Q: The target is an Actinomycetota molybdopterin synthase sulfur carrier subunit: MATLRLFAQARDAAGTSSETFEADTVGGVLDQATEQFGDLFGQILGASKVWCNGEPADSATPVNANDEVAVLPPVSGG

The starting binder is an antibody Fv: VH: QVQLVQSGAEVKKPGASVKVSCKASGYSFIYSAINWVRQAPGQGLEWMGEIIMFFGVAYYDEKFQGRVTMTRDTSISTAYMELSRLRSDDTAVYYCARASDSDYDSLYYWGQGTTVTVSS VL: DIQMTQSPSFLSASVGDRVTITCRASQSIKDILAWYQQKPEKAPKRLIYKASTLDSGVPSRFSGSGSGTEFTLTISSLQPEDFATYYCQQSSGASLTFGQGTKLEIK

Modelled complex:
């Protein structure tokens, strides 16, 4: 199970700061998360940077049970 | 063994800025987020924001947006919170805190607090 | 922001009493709620996370329950060292928010 970490408006849209998913790739994690959290989360995700273990990631990036996928929404005013 | 040690008390005049440090030890600093929480005298706890150490990215509560800057220096495992254009109602104890590995939704490790007094 | 309202704001009780503190959220936060104890001049100490999970080393007289919008912290047999202020906290929203606190005084 990979851990999804959520911040700011992504946390708000999901209603949680973290969740675990059983997937083999970052894309699999994010697809399951969007299905679970809904359309608003999906819109925020589309504007967000995605990282795996602190590195830029794409949907094909492999994940395992100790991996953290982070959704970093745009910083407003920053 | 996790420790968060904050810088000492500060006395400031209105309009000035303050920068509080939070030095971490006993864990891998880069894989954490540091939260900043303040408490005015006789008042409750107020979340100010968080900084994700790996990325150096900070997210602020809207009340502090535009006055607060959170940064870090990974070479010395230290997080910083700077609050500008201070007012008397910014008088508070400022804490740094982080989650435990058992729950990312709450704050388990806390610094000792830094008292900031703003008076004319 | 998700607002957290605690009741009561002040509570006076005797050693051995069962006490209950309630926290209400302005919208559902599922079980994403923590309880903290704070003694004067000290940082808060987490007691409970995920509404009902007791931290290691926290006495079993403390318990938490609830989900959605209404949560309780219970101390089943109050001890002298339990004199403190108690806070609930949610992290379901974009900002973390705390209840205003409940000051527990021992008679």
């Amino acid at each position: 199970m990979a851990t999804l970490r959520l911040f700011a408006q992504a946390r708000d849209a999901a209603g949680t700061s973290s969740e675990t998913f059983e997937a083999d790739t970052v894309g699999g994690v994010l697809d399951q998360a969007t299905e679970q959290f809904g359309d608003l989360f999906g819109q925020i995700l589309g504007a967000s940077k995605v990282w795996c273990n602190g590195e830029p990631a794409d949907s094909a990036t492999p994940v395992n049970a100790n991996d953290e996928v982070a959704v970093l929404p745009p910083v407003s005013g920053g | 063994q996790v420790q968060l040690v904050q810088s000492g008390a500060e006395v400031k005049k209105p309009g000035a800025s303050v920068k509080v440090s939070c030095k971490a030890s006993g864990y891998s600093f880069i894989y954490s987020a540091i939260n900043w929480v303040r408490q005015a005298p006789g008042q409750g706890l107020e979340w100010m924001g968080e900084i994700i150490m790996f990325f150096g990215v900070a997210y602020y509560d809207e009340k502090f947006q535009g006055r607060v800057t959170m940064t870090r220096d990974t070479s010395i495992s230290t997080a910083y919170m700077e609050l500008s254009r201070l007012r008397s109602d910014d008088t508070a104890v400022y804490y740094c805190a982080r989650a435990s590995d058992s729950d990312y939704d709450s704050l388990y490790y806390w610094g000792q607090g830094t008292t900031v007094t703003v008076s004319s | 922001d998700i607002q957290m309202t605690q009741s009561p704001s002040f509570l006076s009780a005797s050693v051995g009493d069962r006490v209950t503190i309630t926290c209400r959220a302005s919208q559902s936060i599922k079980d994403i709620l923590a309880w903290y104890q704070q003694k004067p001049e000290k940082a808060p100490k987490r007691l409970i996370y995920k509404a009902s999970t007791l931290d290691s080393g926290v006495p079993s007289r403390f318990s938490g329950s609830g989900s959605g919008t209404e949560f309780t912290l219970t101390i089943s047999s109050l001890q002298p060292e339990d004199f403190a202020t108690y806070y609930c906290q949610q992290s379901s929203g974009a900002s973390l928010t705390f209840g205003q606190g409940t000051k527990l005084e021992i008679k």

How does it sit on the target?

A: The structures and binding effects here are a model's predictions, presumably reasonable but not measured. H: and L: mark the binder's heavy and light chains, target residues have no prefix, and numbering is sequential along each chain.

In CDR-H2, H:I52, H:F54, H:F55 and H:Y59 cover a largely hydrophobic surface of F7, A8, W51, G54, L72 and P73, while H:E50 forms a salt bridge with R11. In CDR-H3, H:Y104 lies against R5 and H:D105 hydrogen-bonds to S17. CDR-L3 bonds to R11 and the G15 backbone.

Q: What does H:Y31→F/L:S91→G do?

A: It outperforms the start in silico and becomes the baseline. In CDR-H1, H:Y31 has no steady contact, whereas H:F31 makes a backbone hydrogen bond to R5 and nestles against R5, W51, E68 and A70. Position L:91 only grazes the target either way. H:I30, H:Y104 and L:K30 also gain contacts. Since the mutations arrive together, neither can take the credit alone.

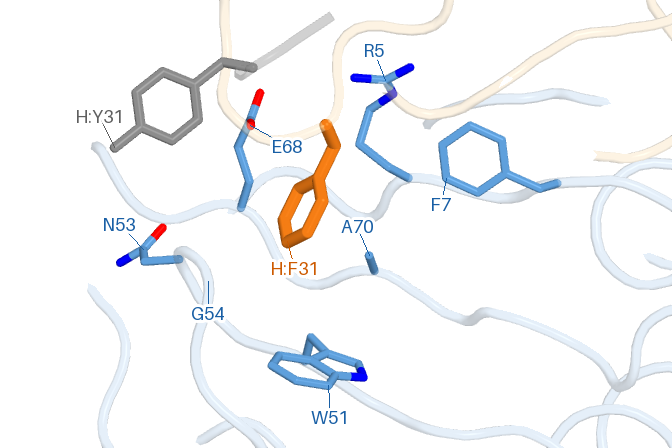
H:Y31→F near R5, W51, E68 and A70, with the old binder laid onto the new pose, the old side chain gray, the new one orange and target residues blue. Here and below, any dashes link polar atoms that lie close in one sampled model; the text goes by what most predictions agree on, which may be fewer bonds.

Q: How about H:D105→N in CDR-H3?

A: This step is superior by the score and is kept. Asparagine retains aspartate's hydrogen bonds to S17 and adds one to T16. Its amide can donate as well as accept, which probably suits this hydroxyl-bearing loop.

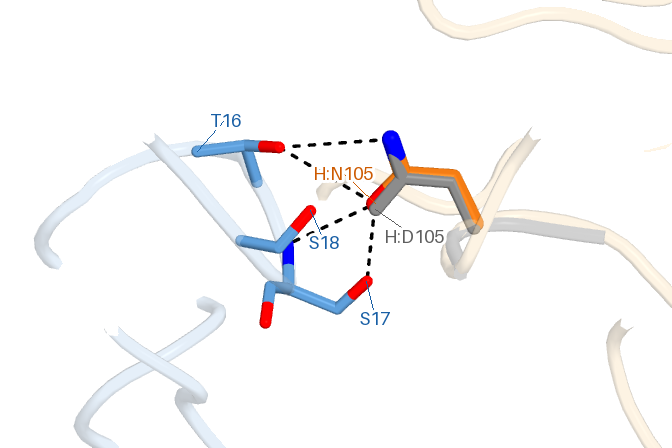
H:D105→N beside target residues T16, S17 and S18.

Q: And L:S92→A in CDR-L3?

A: It underperforms in silico, so serine stays. Both residues rest against G15, but alanine has no hydroxyl to bond to its backbone, a likely reason for the drop.

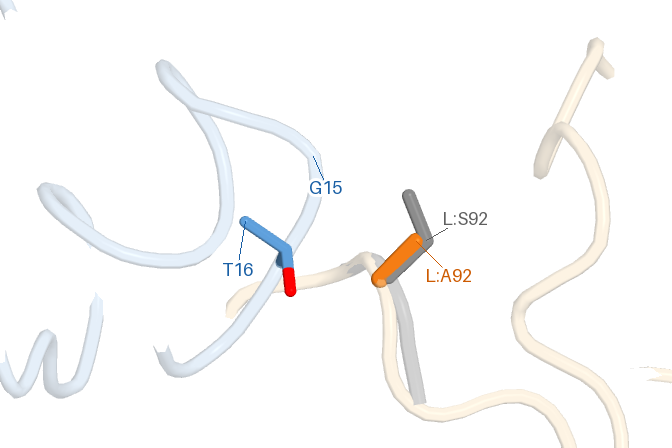
L:S92→A with G15 and T16.

Q: What happens with L:A94→H in the same loop?

A: By the score it is far inferior, and it is dropped. Histidine keeps alanine's contacts with A8 and D12 and the backbone bond to R11. However, H:F31 parts from R5, H:Y59 loses its packing against P73, and H:N105 loses a backbone bond to S17. The ring may nudge the whole binder out of position.

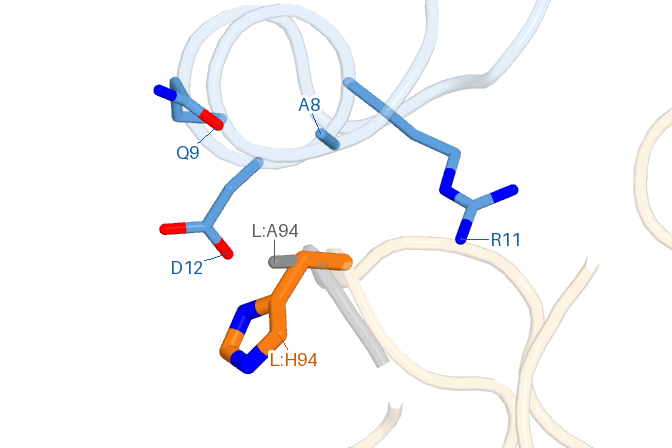
L:A94→H among A8, Q9, R11 and D12.

Q: What of L:K30→R in CDR-L1?

A: Arginine outperforms the baseline in silico and is carried forward. Lysine only brushes A14, arginine brushes A14 and T16, and H:N105 gives up a backbone bond to S17. These contacts do not explain the gain.

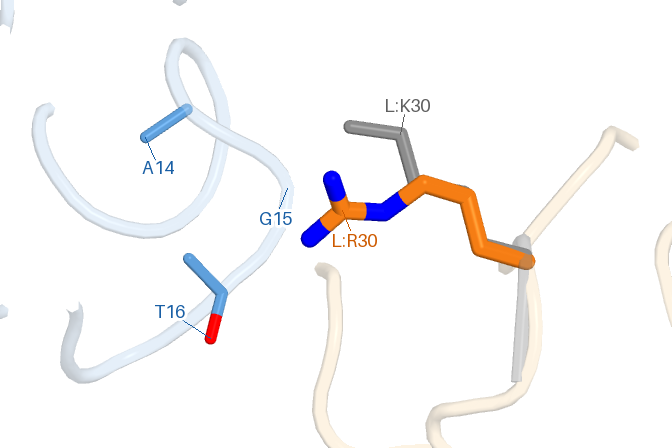
L:K30→R near A14, G15 and T16.

Q: How does L:S92→A fare on this baseline?

A: It is again inferior by the score and is left out. The hydrogen bond to the G15 backbone disappears, and new bonds from H:Y104 to E68 and from H:N105 to S17 apparently do not compensate.

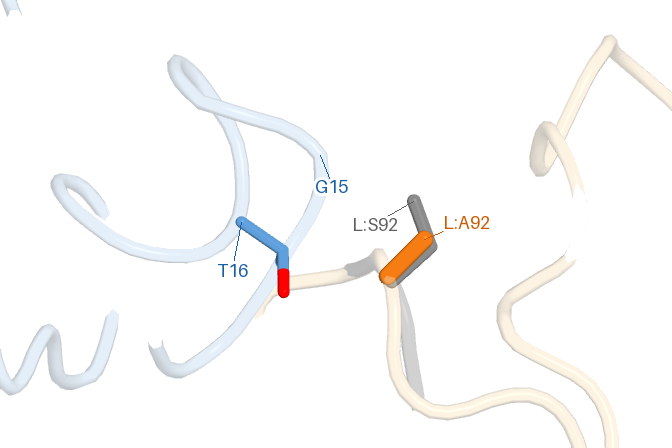
L:S92→A next to target residues G15 and T16.

Q: What comes of H:F29→A in CDR-H1?

A: It proves superior by the score and joins the baseline. Phenylalanine hardly reaches E68, and alanine has only marginal contact with R5 and E68. Removing the ring might let the loop settle differently, but the contacts offer no clear cause.

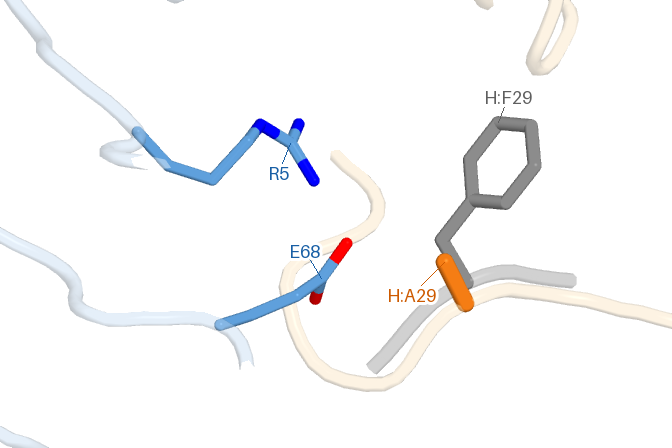
H:F29→A with R5 and E68.

Q: And the pair H:N105→Y/L:S92→H?

A: The pair underperforms by a wide margin in silico, and neither mutation is kept. Tyrosine merely skims S17, where asparagine bonds to both T16 and S17. Histidine stays against G15 without serine's hydrogen bond. H:Y104, L:I32 and L:A94 lose contacts too. Two rings probably fit this loop poorly, though their shares of the loss cannot be separated.

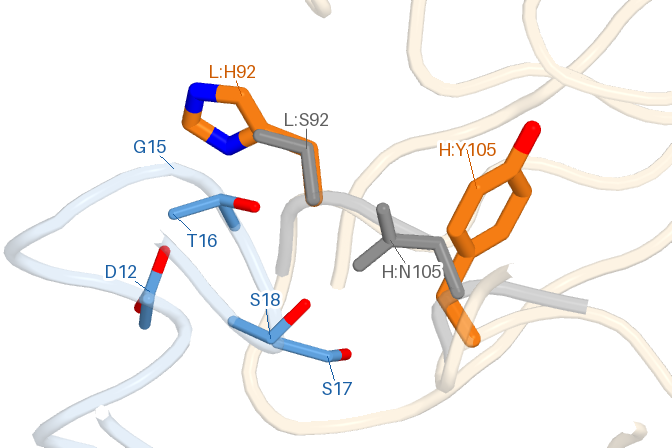
H:N105→Y/L:S92→H alongside D12 and G15 through S18.

Q: What does the reversal L:R30→K give?

A: It scores about level, so arginine remains. Faint contacts with A14, G15 and T16 shrink to a faint one with A14. Arginine's earlier advantage does not show on this baseline, which argues against treating it as essential.

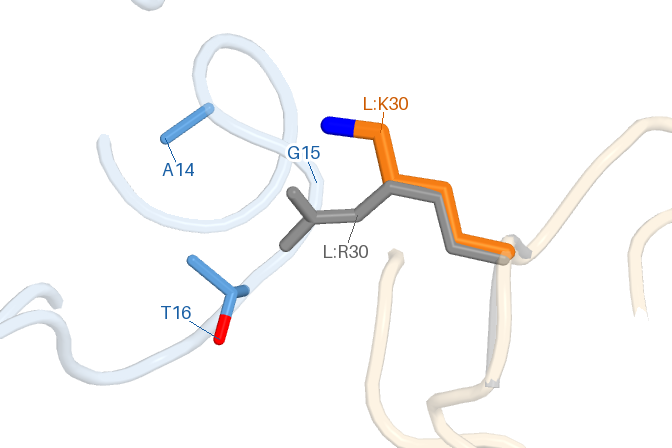
L:R30→K beside A14, G15 and T16.

Q: How about H:I52→M in CDR-H2?

A: Methionine is inferior by the score, and isoleucine stays. The longer side chain keeps F7 and also reaches L72. H:I30, H:F31 and L:A94 gain contacts, while H:F54 comes away from G54. More contacts need not mean a better design, and the stiffer, branched isoleucine may simply fit better.

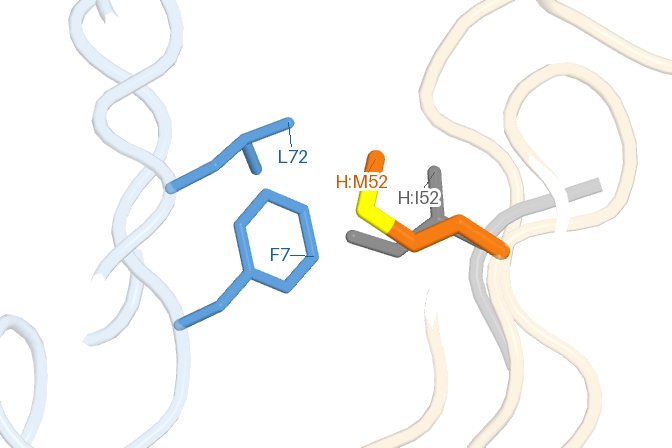
H:I52→M with F7 and L72.

Q: What is the result of L:S92→Y?

A: It underperforms heavily in silico and is discarded. Tyrosine touches G15 but lacks serine's bond to its backbone, presumably because its hydroxyl sits too far out. H:F31 trades packing against R5 for W51, and H:Y59 loses its packing against P73.

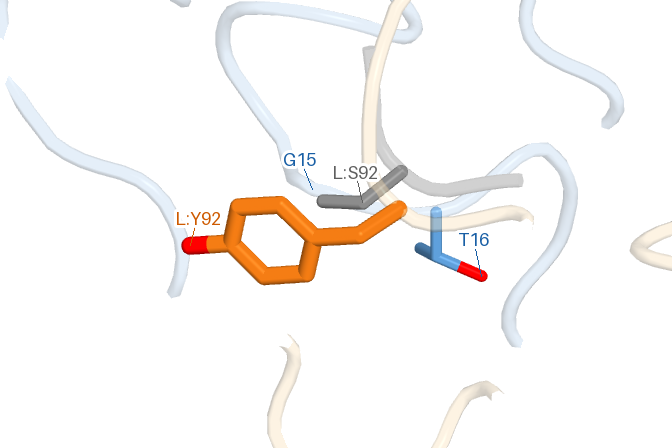
L:S92→Y near G15 and T16.

Q: And L:S92→D?

A: This one is far inferior by the score, leaving the baseline unchanged. The complex cannot be predicted with confidence, so there are no new contacts to interpret. A carboxylate normally cannot donate a hydrogen bond as serine can, but that explanation is only a guess.

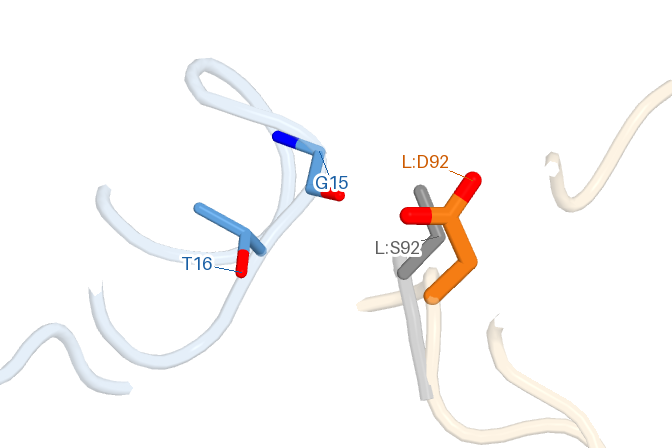
L:S92→D shown with G15 and T16.

Q: What about L:S92→F?

A: Phenylalanine also underperforms greatly in silico and is not kept. It meets G15 without a hydrogen bond, and packing is lost between H:Y59 and P73 and between L:I32 and T16. Taken together, the variants suggest that this site needs a small, neutral hydrogen-bond donor.

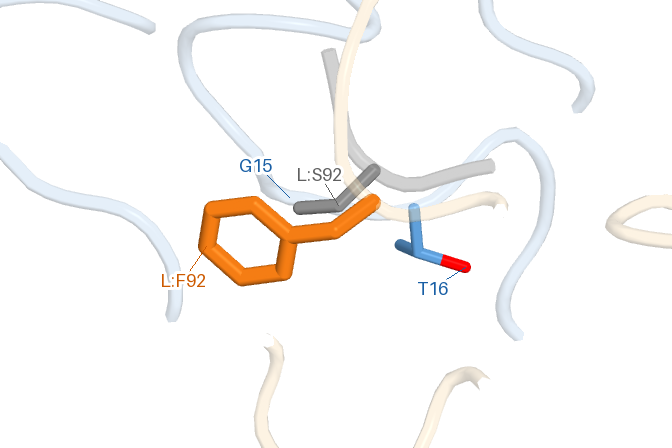
L:S92→F beside G15 and T16.

Q: How does L:A94→E do?

A: It roughly ties in silico, so alanine stays. Glutamate preserves the contacts with A8, D12 and R11 and adds a backbone bond to D12. Size alone therefore seems not to explain histidine's result: a flexible chain may fit where a ring does not.

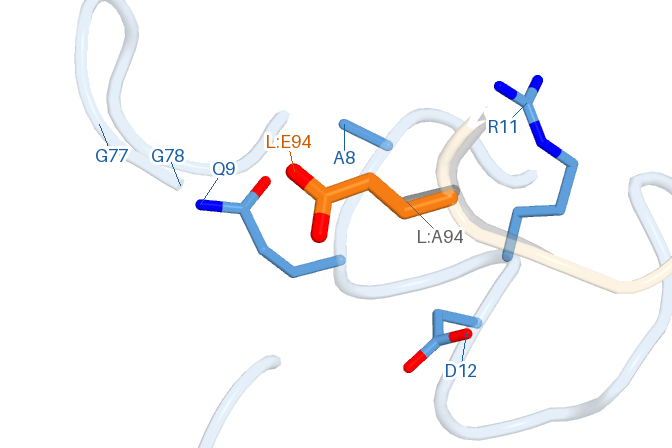
L:A94→E among A8, R11, D12, G77 and G78.

Q: What follows from H:F31→I?

A: The score changes little, and phenylalanine is retained. Isoleucine keeps R5 and E68, gives up N53 and A70, and gains F7 and a backbone bond to E68. This patch seems to accept more than one hydrophobic shape.

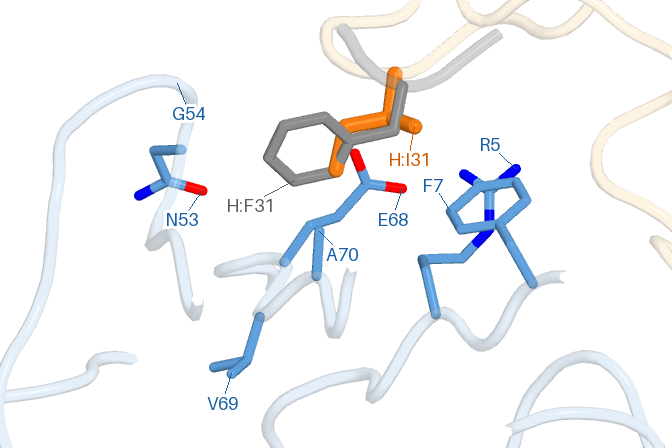
H:F31→I with R5, F7, N53, E68 and A70.

Q: And H:F31→Y, restoring the starting residue?

A: It is on a par with the baseline in silico and is not adopted. Tyrosine now sits much like phenylalanine against R5, E68 and A70, and hydrogen-bonds to the backbones of N53 and G54. The first step's gain thus cannot simply be assigned to removing the hydroxyl. L:S91→G may matter, but it is never tested alone.

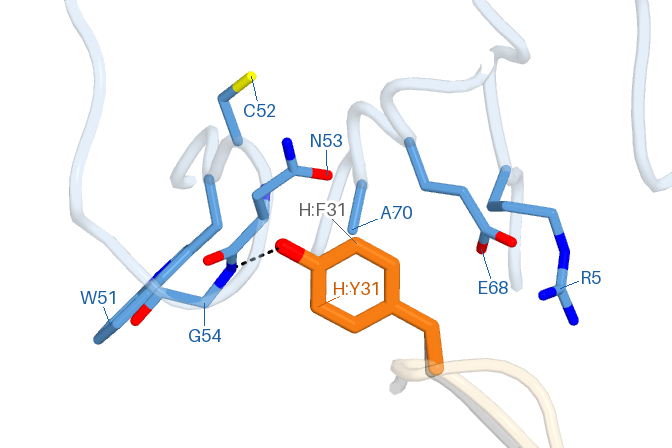
H:F31→Y near R5, N53, G54, E68 and A70.

Q: What does L:G93→H do in CDR-L3?

A: By the score it is about even, and glycine remains. Glycine's backbone bond to R11 gives way to packing and a hydrogen bond at D12. L:G91 picks up a bond to R11 and L:S92 one to T16, but the H:E50 salt bridge and some packing are lost. The changes appear to cancel.

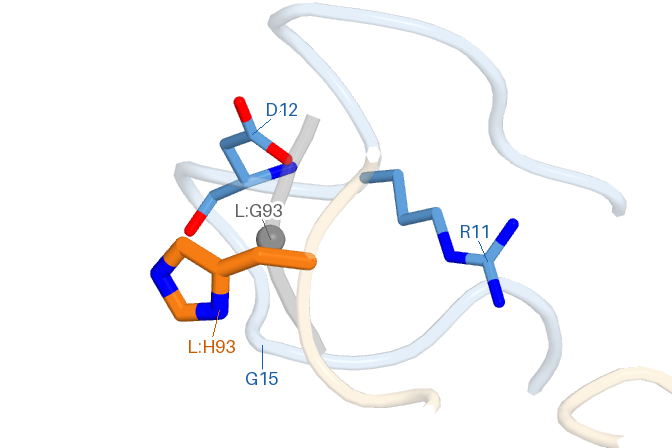
L:G93→H with R11, D12 and G15.

Q: And H:Y59→D in CDR-H2?

A: It performs comparably in silico, so tyrosine stays. The ring covers F7, A8, P73 and V75, with a hydrogen bond to the P73 backbone. Aspartate keeps only A8 but forms a salt bridge with R11, which, with added packing by H:F31 and H:F55, may offset the loss.

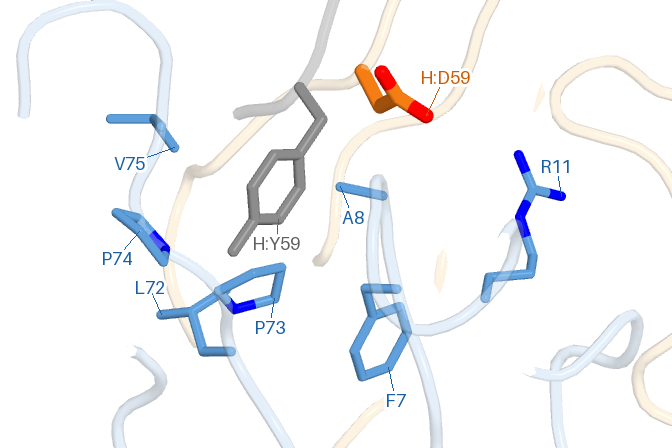
H:Y59→D among F7, A8, R11, P73 and V75.

Q: Which design comes out best overall?

A: The one carrying H:F29→A/H:Y31→F/H:D105→N/L:K30→R/L:S91→G is far superior to the start by the score, and its interface is predicted with confidence.

Its sequence is: VH: QVQLVQSGAEVKKPGASVKVSCKASGYSAIFSAINWVRQAPGQGLEWMGEIIMFFGVAYYDEKFQGRVTMTRDTSISTAYMELSRLRSDDTAVYYCARASDSDYNSLYYWGQGTTVTVSS VL: DIQMTQSPSFLSASVGDRVTITCRASQSIRDILAWYQQKPEKAPKRLIYKASTLDSGVPSRFSGSGSGTEFTLTISSLQPEDFATYYCQQGSGASLTFGQGTKLEIK

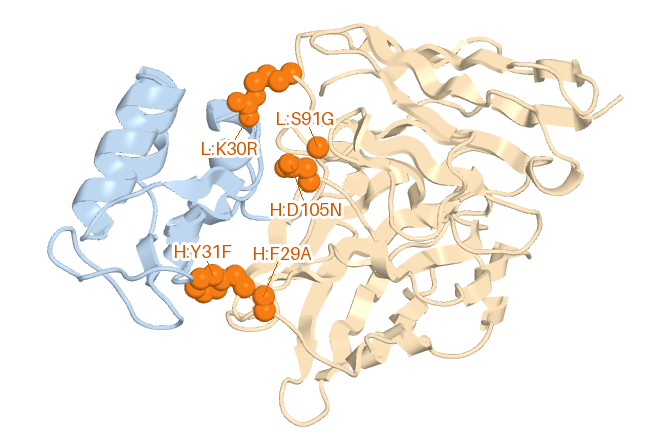
The whole final complex, with the target pale blue, the binder pale orange and side chains that differ from the start as orange spheres.

Q: What does this target want from a binder?

A: The predictions favor compact, neutral polar side chains along the loop from G15 to S17: serine at L:92 for the G15 backbone, and asparagine at H:105 for T16 and S17. Against F7 they prefer isoleucine to methionine at H:52, while H:F54 and H:F55, both left unvaried, cover W51 and its neighbors. R11 is held by H:E50 and the CDR-L3 backbone.

Other contact positions are more forgiving. Phenylalanine, isoleucine or tyrosine serves at H:31 against R5 and E68, tyrosine or aspartate at H:59, glycine or histidine at L:93, and alanine or glutamate at L:94. At the rim, alanine is favored over phenylalanine at H:29, and arginine does at least as well as lysine at L:30. Above all, the predictions argue against histidine at L:94 and against replacing L:S92, especially with an aromatic ring or aspartate.